Supplementary note: mutations at the interface between an antibody Fv and a bacterial DUF4248 domain

The target is a DUF4248 domain-containing protein from Bacteria, and the chain shown may be one domain of a longer protein. The binder is an antibody Fv made of a heavy-chain variable domain (H:) and a light-chain variable domain (L:). All structures and all binding outcomes described here are computed, not measured. Residues are numbered sequentially along each chain as shown, not by an antibody numbering scheme.

Target sequence: MEDFINRSYTKKELGLMYFPESMPRTAVNHLMSWIRRCQPLWDELQEMGYEKTCKSFTPKQVKAIIDNLGEPGY

Starting binder sequence: VH: QVQLPESGPRLVKPSETLSLTCSVSGESVSNRRLFWTWIRQHPGKGLEWIGNIHYKEYTYYSPSLKTRLTISIDTSKNQFYLRLNSATAADTAVYYCARLVVGIGRRDSLVPGMDVWGQGTTVTVSS VL: DIVMTQSPLSLPVTPGEPASISCRSSQSSVHPDAPTFLDWYLQKPGQSPQLLIYLVSNRVSGVPDRFSGSGSGTYFTLKISRVEAEDVGVYYCMQDLQNLYTFGQGTKVEIK

Folding the sequences together gives this model.
Amino acid sequence: MEDFINRSYTKKELGLMYFPESMPRTAVNHLMSWIRRCQPLWDELQEMGYEKTCKSFTPKQVKAIIDNLGEPGY
Amino acid sequence: QVQLPESGPRLVKPSETLSLTCSVSGESVSNRRLFWTWIRQHPGKGLEWIGNIHYKEYTYYSPSLKTRLTISIDTSKNQFYLRLNSATAADTAVYYCARLVVGIGRRDSLVPGMDVWGQGTTVTVSS
Amino acid sequence: DIVMTQSPLSLPVTPGEPASISCRSSQSSVHPDAPTFLDWYLQKPGQSPQLLIYLVSNRVSGVPDRFSGSGSGTYFTLKISRVEAEDVGVYYCMQDLQNLYTFGQGTKVEIK
Repeated sequence: MEDFINRSYTKKELGLMYFPESMPRTAVNHLMSWIRRCQPLWDELQEMGYEKTCKSFTPKQVKAIIDNLGEPGY
Repeated sequence: QVQLPESGPRLVKPSETLSLTCSVSGESVSNRRLFWTWIRQHPGKGLEWIGNIHYKEYTYYSPSLKTRLTISIDTSKNQFYLRLNSATAADTAVYYCARLVVGIGRRDSLVPGMDVWGQGTTVTVSS
Repeated sequence: DIVMTQSPLSLPVTPGEPASISCRSSQSSVHPDAPTFLDWYLQKPGQSPQLLIYLVSNRVSGVPDRFSGSGSGTYFTLKISRVEAEDVGVYYCMQDLQNLYTFGQGTKVEIK
């Protein structure tokens, strides 16, 4: 229905967009598992300044995620 | 429609290099969502994963083969390749290439897994 | 190395009856909340393998609903509720763990 908006998202927001039926902690863990499975994506995020303690992804990090994993939703 | 025909010599002499090409049609190999995969099946046996490659040249190899194995990709020809050095009779098999989808984005309806396979090519290693 | 063990290796079935194939992994996921990357493939006689089930229990589009997958940890099952003649072939489970892929030995399903 709506185009995906490329902006900053929290890990919880983006995780729940990909896994809307999961609890927030589980959704974040699933999203991070998919990200780490994709080594090209994982390397891009680290080059863009990803740190484990961050609660949010920057707009550039979000674009890298959707380009490698596909857009969440329909 | 995506197709992945395998090609290369069907007979390889022991100690020589087994070399195969997978020619991808119907889509570009330059896709962030995809890894390009080699699998083989020995006569009368099951499937064995060999390795895969991303168009940015990230590679993953089966531990049992990695000392002899090189997988490479040529985006300008839309092909990826298998090279297995020091071939022995134990390398006789049907070789498949396959598309490995990563990610679960709902917009494009791709699902993770080896969703498109080539028809397979038989390689015999014998004097 | 991960070993995937399927049982049975040969499964003769009567059409219309259920079939069940098990797959046991020598190793489970490191993180209990992480998705389980476990697939099922079918290789029909004379054909290349085809993906049936991904992430333990999800059917690929076009796969009949008589196929179902389940399981967790190290033990997984593929069930066919009513076997049809077109279901013959060799079924493989496959686990992706840390970007290393391992197939089970295969289960040959055939009509008796």

The site combines helical residues, among them Tyr18, Asn29, His30, Trp34, Arg37, Pro40, Asp43, Glu44, Asp67, Asn68 and Leu69, with loop residues that include Met1, Glu2, Phe19, Cys38, Glu71 and Tyr74. It therefore offers aromatic and greasy surface around Phe19, Trp34 and Leu69, a basic residue at Arg37, and acidic residues at Asp43, Glu44, Asp67 and Glu71. In the starting model, CDR-H3 covers Phe19 and Trp34 and runs along Leu69 and Glu71. CDR-H1 and CDR-H2 sit over Asn68, Pro40, Asp43 and Glu44, while the light chain faces Asn29, His30, Trp34 and Arg37. Each mutant below is compared with the running best, which at the outset is the starting design.

The first mutation is L:Asp96→Leu, in CDR-L3. L:Asp96 packs against target Arg37 and forms a salt bridge with it. L:Asp96→Leu vs. the running best: predicted weaker. L:Leu96 has no steady contact with the target, and a salt bridge between L:Asp33 and target Arg25 also disappears, although H:Ile104 gains packing on Leu69. A likely reason is that leucine has no charge with which to pair with Arg37. The starting design remains the running best.

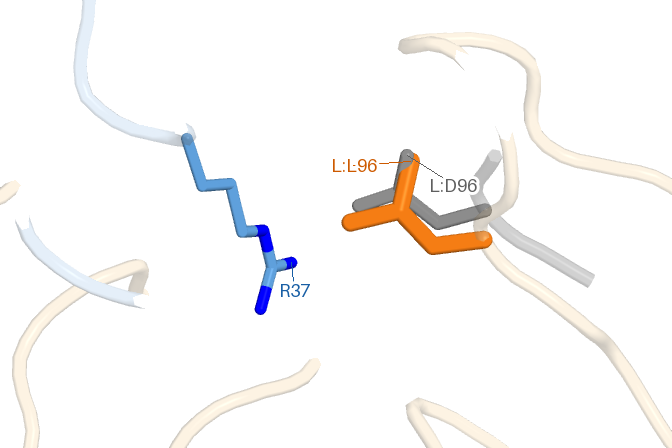
L:Asp96→Leu shown with target Arg37, with the old side chain in gray, the new one in orange and the target residue in blue. Dashes in these pictures mark polar contacts in a single prediction; the text counts only contacts that most of the models share.

The next mutation is L:Leu55→Asp, in CDR-L2, where L:Leu55 packs on target Trp34. The L:Leu55→Asp form of the binder is predicted to grip the target about as tightly. L:Asp55 still packs on Trp34 and adds a hydrogen bond to His30; elsewhere, H:Arg107 gains packing on Met1. The new polar contact may offset the loss of a greasy side chain. With no predicted gain, the mutation is not carried forward.

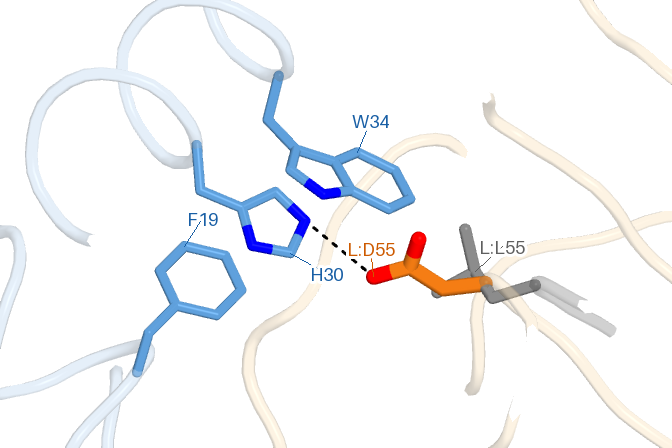
L:Leu55→Asp shown with target Phe19, His30 and Trp34.

In CDR-H1, the mutation H:Arg33→Trp replaces a long basic side chain that packs on target Asn68, Leu69 and Gly70. Introducing H:Arg33→Trp is predicted to lower binding to the target by a wide margin. The model does not settle on a dependable arrangement of the complex, so there are no new contacts to interpret. One possible reason is that the bulky, uncharged indole is poorly accommodated where arginine fits. The running best is unchanged.

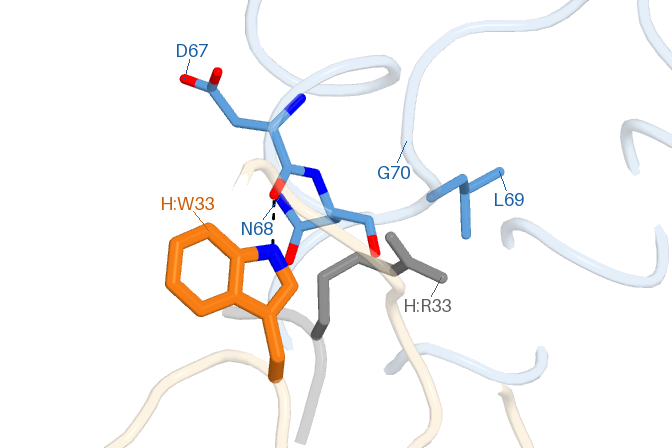
H:Arg33→Trp shown with target Asp67, Asn68, Leu69 and Gly70.

H:Ile104→Pro changes the middle of CDR-H3. H:Ile104 packs on target Phe19 and Trp34, and its backbone shares a hydrogen bond with the backbone of Leu69. H:Ile104→Pro vs. the running best: predicted much stronger. H:Pro104 gives up that backbone bond but packs on Tyr18, Phe19, Trp34 and Leu69. Nearby, H:Arg107 gains packing on Met1 and a backbone-to-backbone bond with Glu71, while H:Arg33 loses its packing on Asn68 and H:Arg106 loses its packing on Pro20 and Gly73. A compact, nonpolar side chain plausibly suits this greasy patch. The mutant becomes the running best, so H:Pro104 is carried forward.

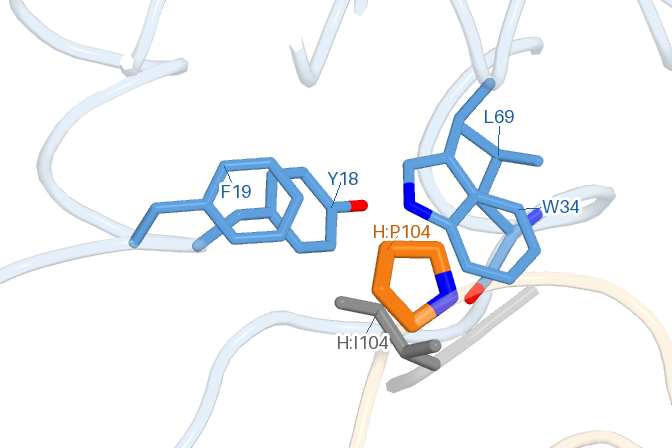
H:Ile104→Pro shown with target Tyr18, Phe19, Trp34 and Leu69.

Two mutations come together next: H:Arg32→Ser in CDR-H1 and L:Phe37→Trp in CDR-L1. In the running best, H:Arg32 forms salt bridges with target Glu44 and Asp67 and packs on Asp67 and Asn68, while L:Phe37 packs on Trp34 and Arg37. The H:Arg32→Ser, L:Phe37→Trp form of the binder is predicted to grip the target more tightly. H:Ser32 retains only the packing on Asn68, whereas L:Trp37 adds Ser33 to the two residues that phenylalanine already covers. H:Arg33 also loses a hydrogen bond to the backbone of Leu69. The larger aromatic may help, but the lost salt bridges leave the gain partly unexplained, and the pair cannot be separated here. Both mutations are carried forward in the new running best.

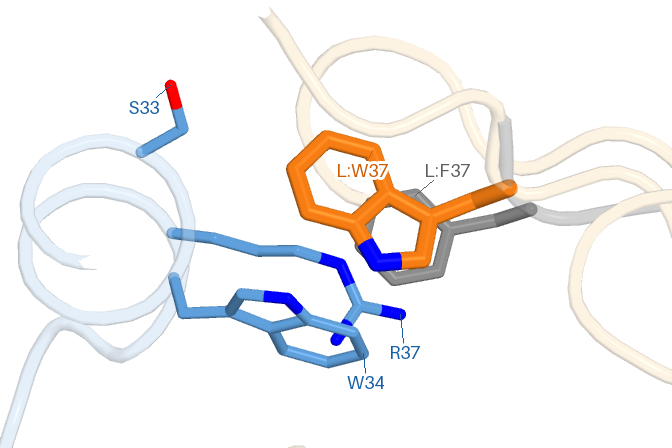
L:Phe37→Trp shown with target Ser33, Trp34 and Arg37.

L:His31→Asp, also in CDR-L1, alters a residue that makes only a marginal contact with target Asn29. Introducing L:His31→Asp is predicted to leave binding to the target essentially intact. L:Asp31 has no steady target contact, and H:Arg107 gains packing on Tyr74. The result is consistent with a position that contributes little in either form. The running best stays as it is.

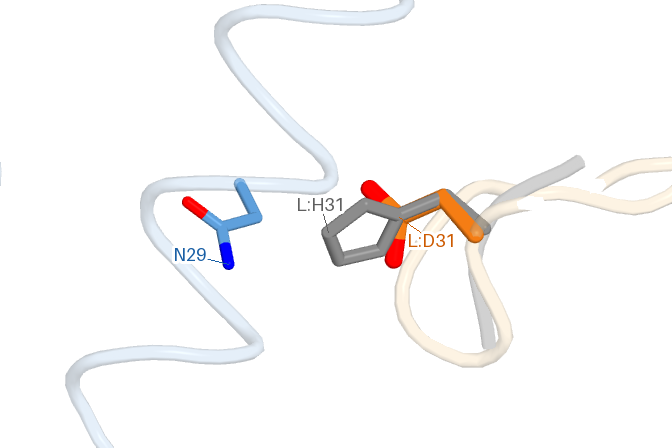
L:His31→Asp shown with target Asn29.

The mutation H:Pro104→Asp returns to the middle of CDR-H3, where H:Pro104 packs on target Tyr18, Phe19, Trp34 and Leu69. H:Pro104→Asp vs. the running best: predicted much weaker. H:Asp104 packs on Trp34 alone. The backbone bonds from H:Arg106 and H:Arg107 to Glu71 are lost, as is the packing of L:Trp37 on Ser33. H:Arg33 gains packing on Asn68, and H:Arg106 gains packing on Tyr18 and Pro20, but these do not compensate in the prediction. A charged side chain is probably a poor match for such a nonpolar patch. H:Pro104 stays in the running best.

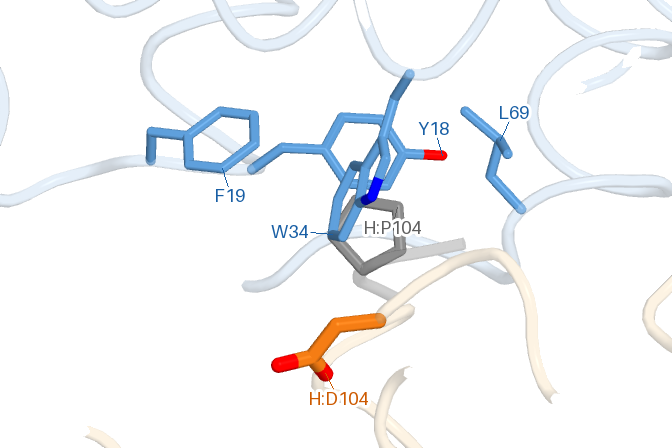
H:Pro104→Asp shown with target Tyr18, Phe19, Trp34 and Leu69.

The next mutant combines H:Ser32→Pro in CDR-H1 with L:Tyr101→Phe in CDR-L3. H:Ser32 packs on target Asn68, and L:Tyr101 forms a hydrogen bond to Arg37. The H:Ser32→Pro, L:Tyr101→Phe form of the binder is predicted to grip the target about as tightly. H:Pro32 packs on Asp67 as well as Asn68, while L:Phe101 has only a glancing contact with Arg37. L:Asn99 gains a hydrogen bond to Arg37 and packs on it; in exchange, contacts from H:Pro112 to Trp34, L:Asp33 to His30 and L:Trp37 to Ser33 are lost. These gains and losses may roughly cancel. Neither mutation is carried forward.

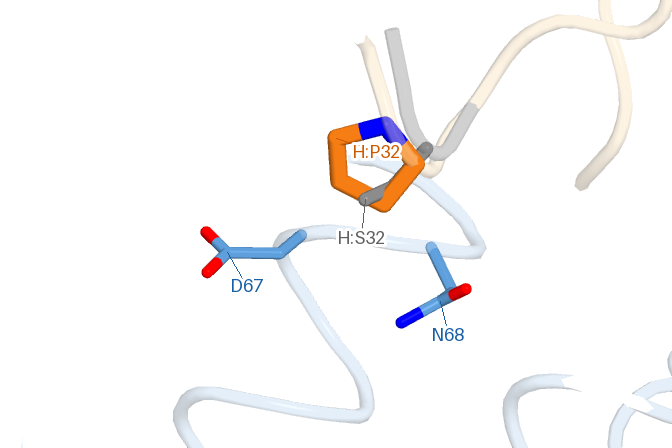
H:Ser32→Pro shown with target Asp67 and Asn68.

Another pair joins H:Lys56→Arg in CDR-H2 to L:Asn99→Gly in CDR-L3. H:Lys56 forms a salt bridge with target Glu44, and L:Asn99 uses its side chain to hydrogen-bond to the backbone of Arg37. Introducing H:Lys56→Arg and L:Asn99→Gly is predicted to lower binding to the target. H:Arg56 preserves the salt bridge, but L:Gly99 has no steady target contact, and L:Trp37 no longer packs on Ser33. Glycine has no side chain to replace the lost bond, which may account for the drop, though the two mutations are not tested apart. The running best is unchanged.

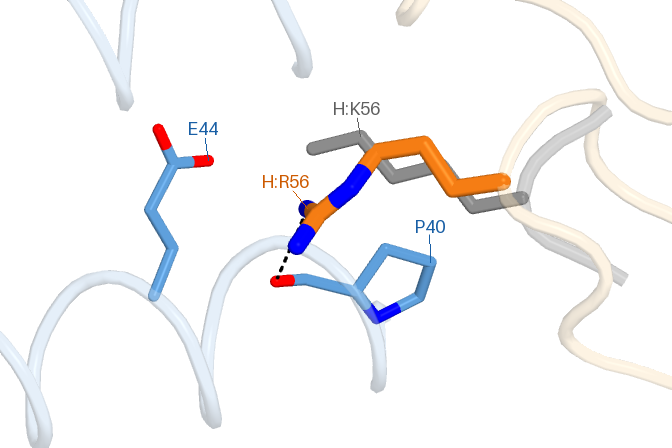
H:Lys56→Arg shown with target Pro40 and Glu44.

H:Tyr58→Lys, in CDR-H2, replaces a tyrosine that packs on target Gln39, Pro40 and Asp43 and also hydrogen-bonds to Asp43. H:Tyr58→Lys vs. the running best: predicted weaker. H:Lys58 still packs on Gln39 and Pro40, but both contacts with Asp43 are gone. Lysine's positive charge does not produce a salt bridge to Asp43 in the model, and the loss of an aromatic side chain is a likely part of the cost. H:Tyr58 remains in place.

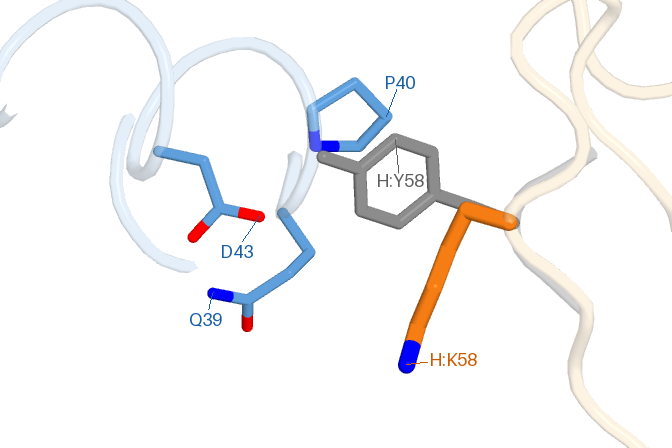
H:Tyr58→Lys shown with target Gln39, Pro40 and Asp43.

H:Val102→Pro lies near the start of CDR-H3, where H:Val102 packs on target Cys38. The H:Val102→Pro form of the binder is predicted to grip the target about as tightly. H:Pro102 exchanges that packing for a hydrogen bond from its backbone to Arg37. H:Ser32 gains packing on Asp67, and H:Arg33 gains bonds to Asp67 and to the backbone of Leu69. These additions bring no predicted benefit, and the contacts do not explain why. H:Val102 is retained.

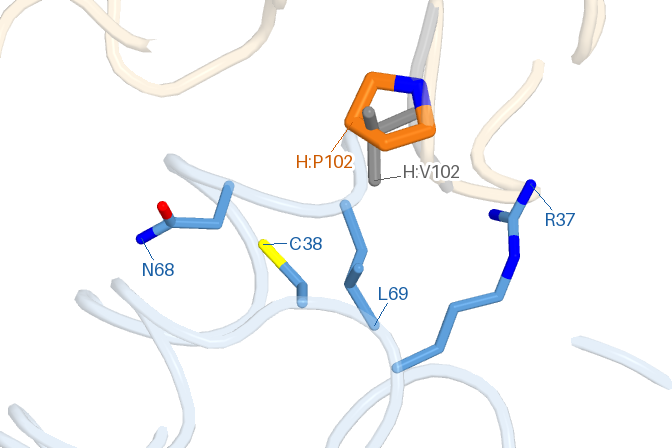
H:Val102→Pro shown with target Arg37, Cys38, Asn68 and Leu69.

Next, H:Tyr58→Gln is combined with L:Ala34→Val in CDR-L1. H:Tyr58 has the Gln39, Pro40 and Asp43 contacts described above, while L:Ala34 only grazes His30 and Ser33. Introducing H:Tyr58→Gln and L:Ala34→Val is predicted to lower binding to the target by a wide margin. H:Gln58 packs on Gln39 and Pro40 but not Asp43, and L:Val34 makes the same slight contacts as alanine. Packing of H:Pro112 on Trp34 and of L:Trp37 on Ser33 is also lost, despite gains by H:Ser32 on Asp67 and L:Asn99 on Arg37. Loss of the tyrosine ring is again a plausible contributor, but the pairing prevents a firm assignment. Neither mutation is carried forward.

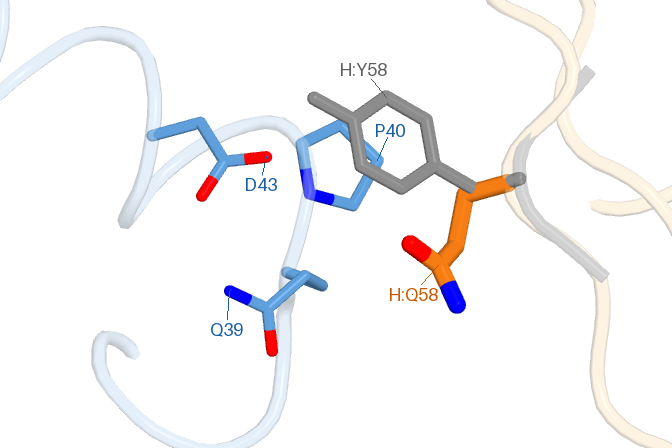
H:Tyr58→Gln shown with target Gln39, Pro40 and Asp43.

L:Trp37→Asn tests the CDR-L1 tryptophan that packs on target Ser33, Trp34 and Arg37. L:Trp37→Asn vs. the running best: predicted roughly equivalent. L:Asn37 makes only light contact with Trp34 and Arg37. Around it, L:Asp33 exchanges its bonds to Asn29 and His30 for one to Ser33, L:Pro35 moves its packing from His30 to Arg37, and H:Ser32 gains packing on Asp67. These neighboring changes may make up for the smaller side chain. L:Trp37 stays in the running best.

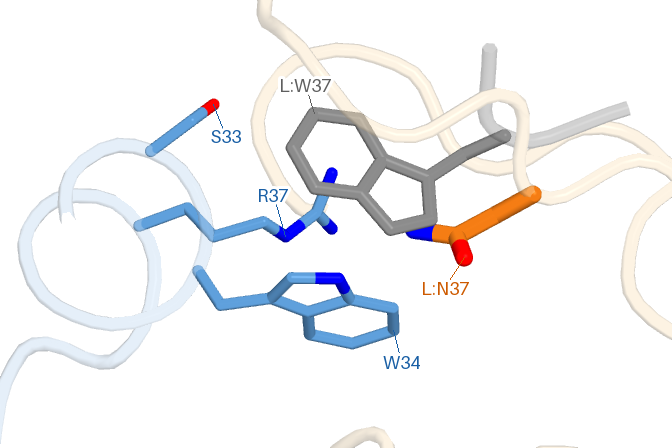
L:Trp37→Asn shown with target Ser33, Trp34 and Arg37.

H:Val102→Trp places a large aromatic at the CDR-H3 position where valine packs on target Cys38. The H:Val102→Trp form of the binder is predicted to grip the target more tightly. H:Trp102 packs on Trp34, Arg37 and Cys38, and its side chain hydrogen-bonds to the backbone of Trp34. H:Ser32 gains packing on Asp67, and H:Arg33 gains packing on Asn68 and a bond to the backbone of Leu69. The greater size and aromatic character of tryptophan probably account for the wider contact. The mutation is carried forward in a new running best.

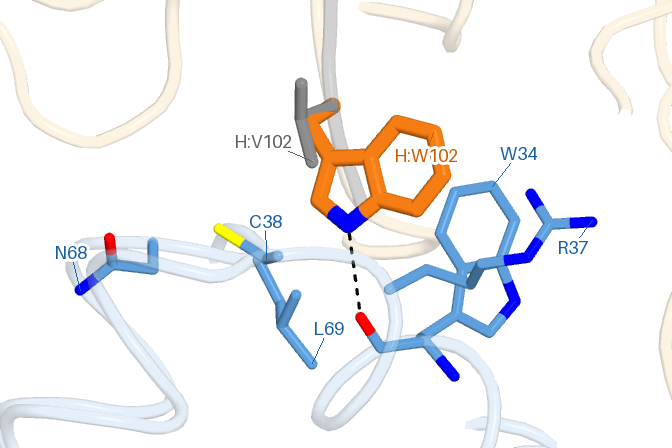
H:Val102→Trp shown with target Trp34, Arg37, Cys38, Asn68 and Leu69.

H:Arg107→Lys in CDR-H3 is then paired with L:Trp37→Asn. H:Arg107 forms a salt bridge and a backbone-to-backbone bond with target Glu71, packs on Glu71 and Tyr74, and hydrogen-bonds through its side chain to the backbone of Glu2. L:Trp37 packs on Ser33, Trp34 and Arg37. Introducing H:Arg107→Lys and L:Trp37→Asn is predicted to leave binding to the target essentially intact. H:Lys107 retains the salt bridge and the bond to Glu2, and packs on Met1 and Glu71; L:Asn37 packs on Trp34 and hydrogen-bonds to Arg37. The preserved positive charge at 107 fits this outcome. The running best does not change.

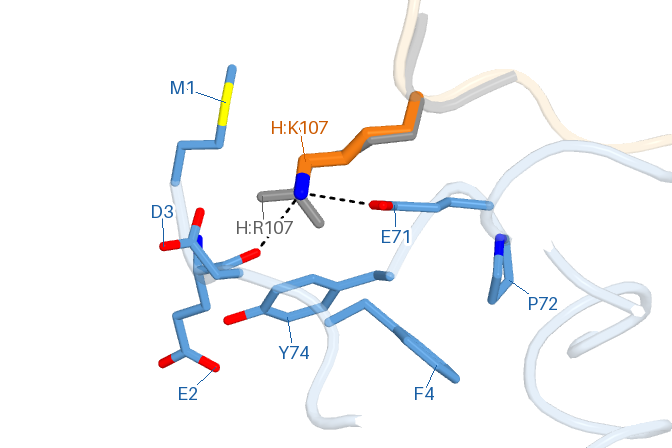
H:Arg107→Lys shown with target Met1, Glu2, Asp3, Phe4, Glu71, Pro72 and Tyr74.

H:Arg107→His acts alone on the same arginine, with its contacts to target Glu2, Glu71 and Tyr74. H:Arg107→His vs. the running best: predicted roughly equivalent. H:His107 retains the backbone bond with Glu71 and packs on that residue, but the salt bridge and the contacts with Glu2 and Tyr74 are absent. The contacts that remain may be sufficient here. H:Arg107 is retained.

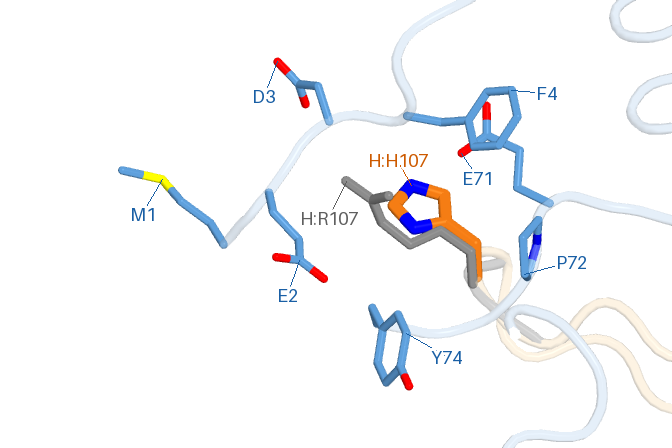
H:Arg107→His shown with target Met1, Glu2, Asp3, Phe4, Glu71, Pro72 and Tyr74.

The overall best is therefore the mutant that carries H:Ile104→Pro, H:Arg32→Ser, L:Phe37→Trp and H:Val102→Trp, and it is predicted to bind much more strongly than the starting design.

Final binder sequence: VH: QVQLPESGPRLVKPSETLSLTCSVSGESVSNSRLFWTWIRQHPGKGLEWIGNIHYKEYTYYSPSLKTRLTISIDTSKNQFYLRLNSATAADTAVYYCARLVWGPGRRDSLVPGMDVWGQGTTVTVSS VL: DIVMTQSPLSLPVTPGEPASISCRSSQSSVHPDAPTWLDWYLQKPGQSPQLLIYLVSNRVSGVPDRFSGSGSGTYFTLKISRVEAEDVGVYYCMQDLQNLYTFGQGTKVEIK

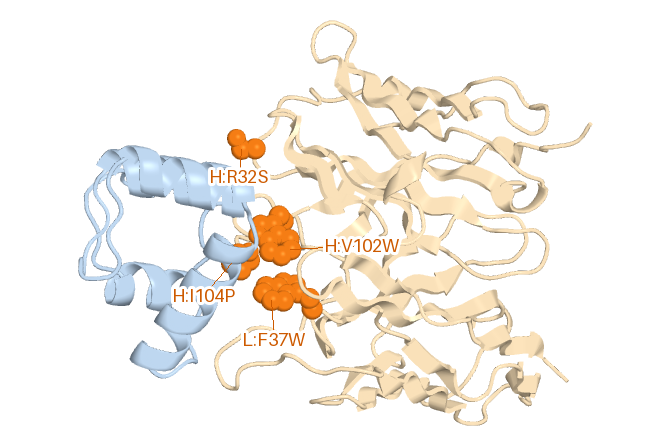
The whole final complex, with the target in pale blue, the binder in pale orange and the side chains that differ from the start as orange spheres.

Taken together, the predictions favor a binder whose CDR-H3 presents nonpolar surface to the target's greasy center. At H:104, compact proline is favored over isoleucine against Tyr18, Phe19, Trp34 and Leu69, and aspartate is strongly disfavored. At H:102, a large aromatic that reaches Trp34, Arg37 and Cys38 is favored, while valine and proline score alike. At H:58, tyrosine is favored over Gln39, Pro40 and Asp43: lysine is predicted to be weaker, and glutamine much weaker, though only alongside L:Ala34→Val. At H:33, the predictions favor arginine and warn against tryptophan. On the light chain, an acidic residue at L:96 is favored opposite Arg37, and leucine there is best avoided. Asparagine at L:99 also appears useful, but glycine is tested only together with H:Lys56→Arg. Other positions look more tolerant. L:55 accepts leucine or aspartate, L:31 accepts histidine or aspartate, and H:107 accepts histidine in place of arginine, so its salt bridge with Glu71 does not appear essential. The benefit of H:Ser32 with L:Trp37 belongs to the pair, and because asparagine at L:37 costs little in the prediction, a large aromatic there seems optional.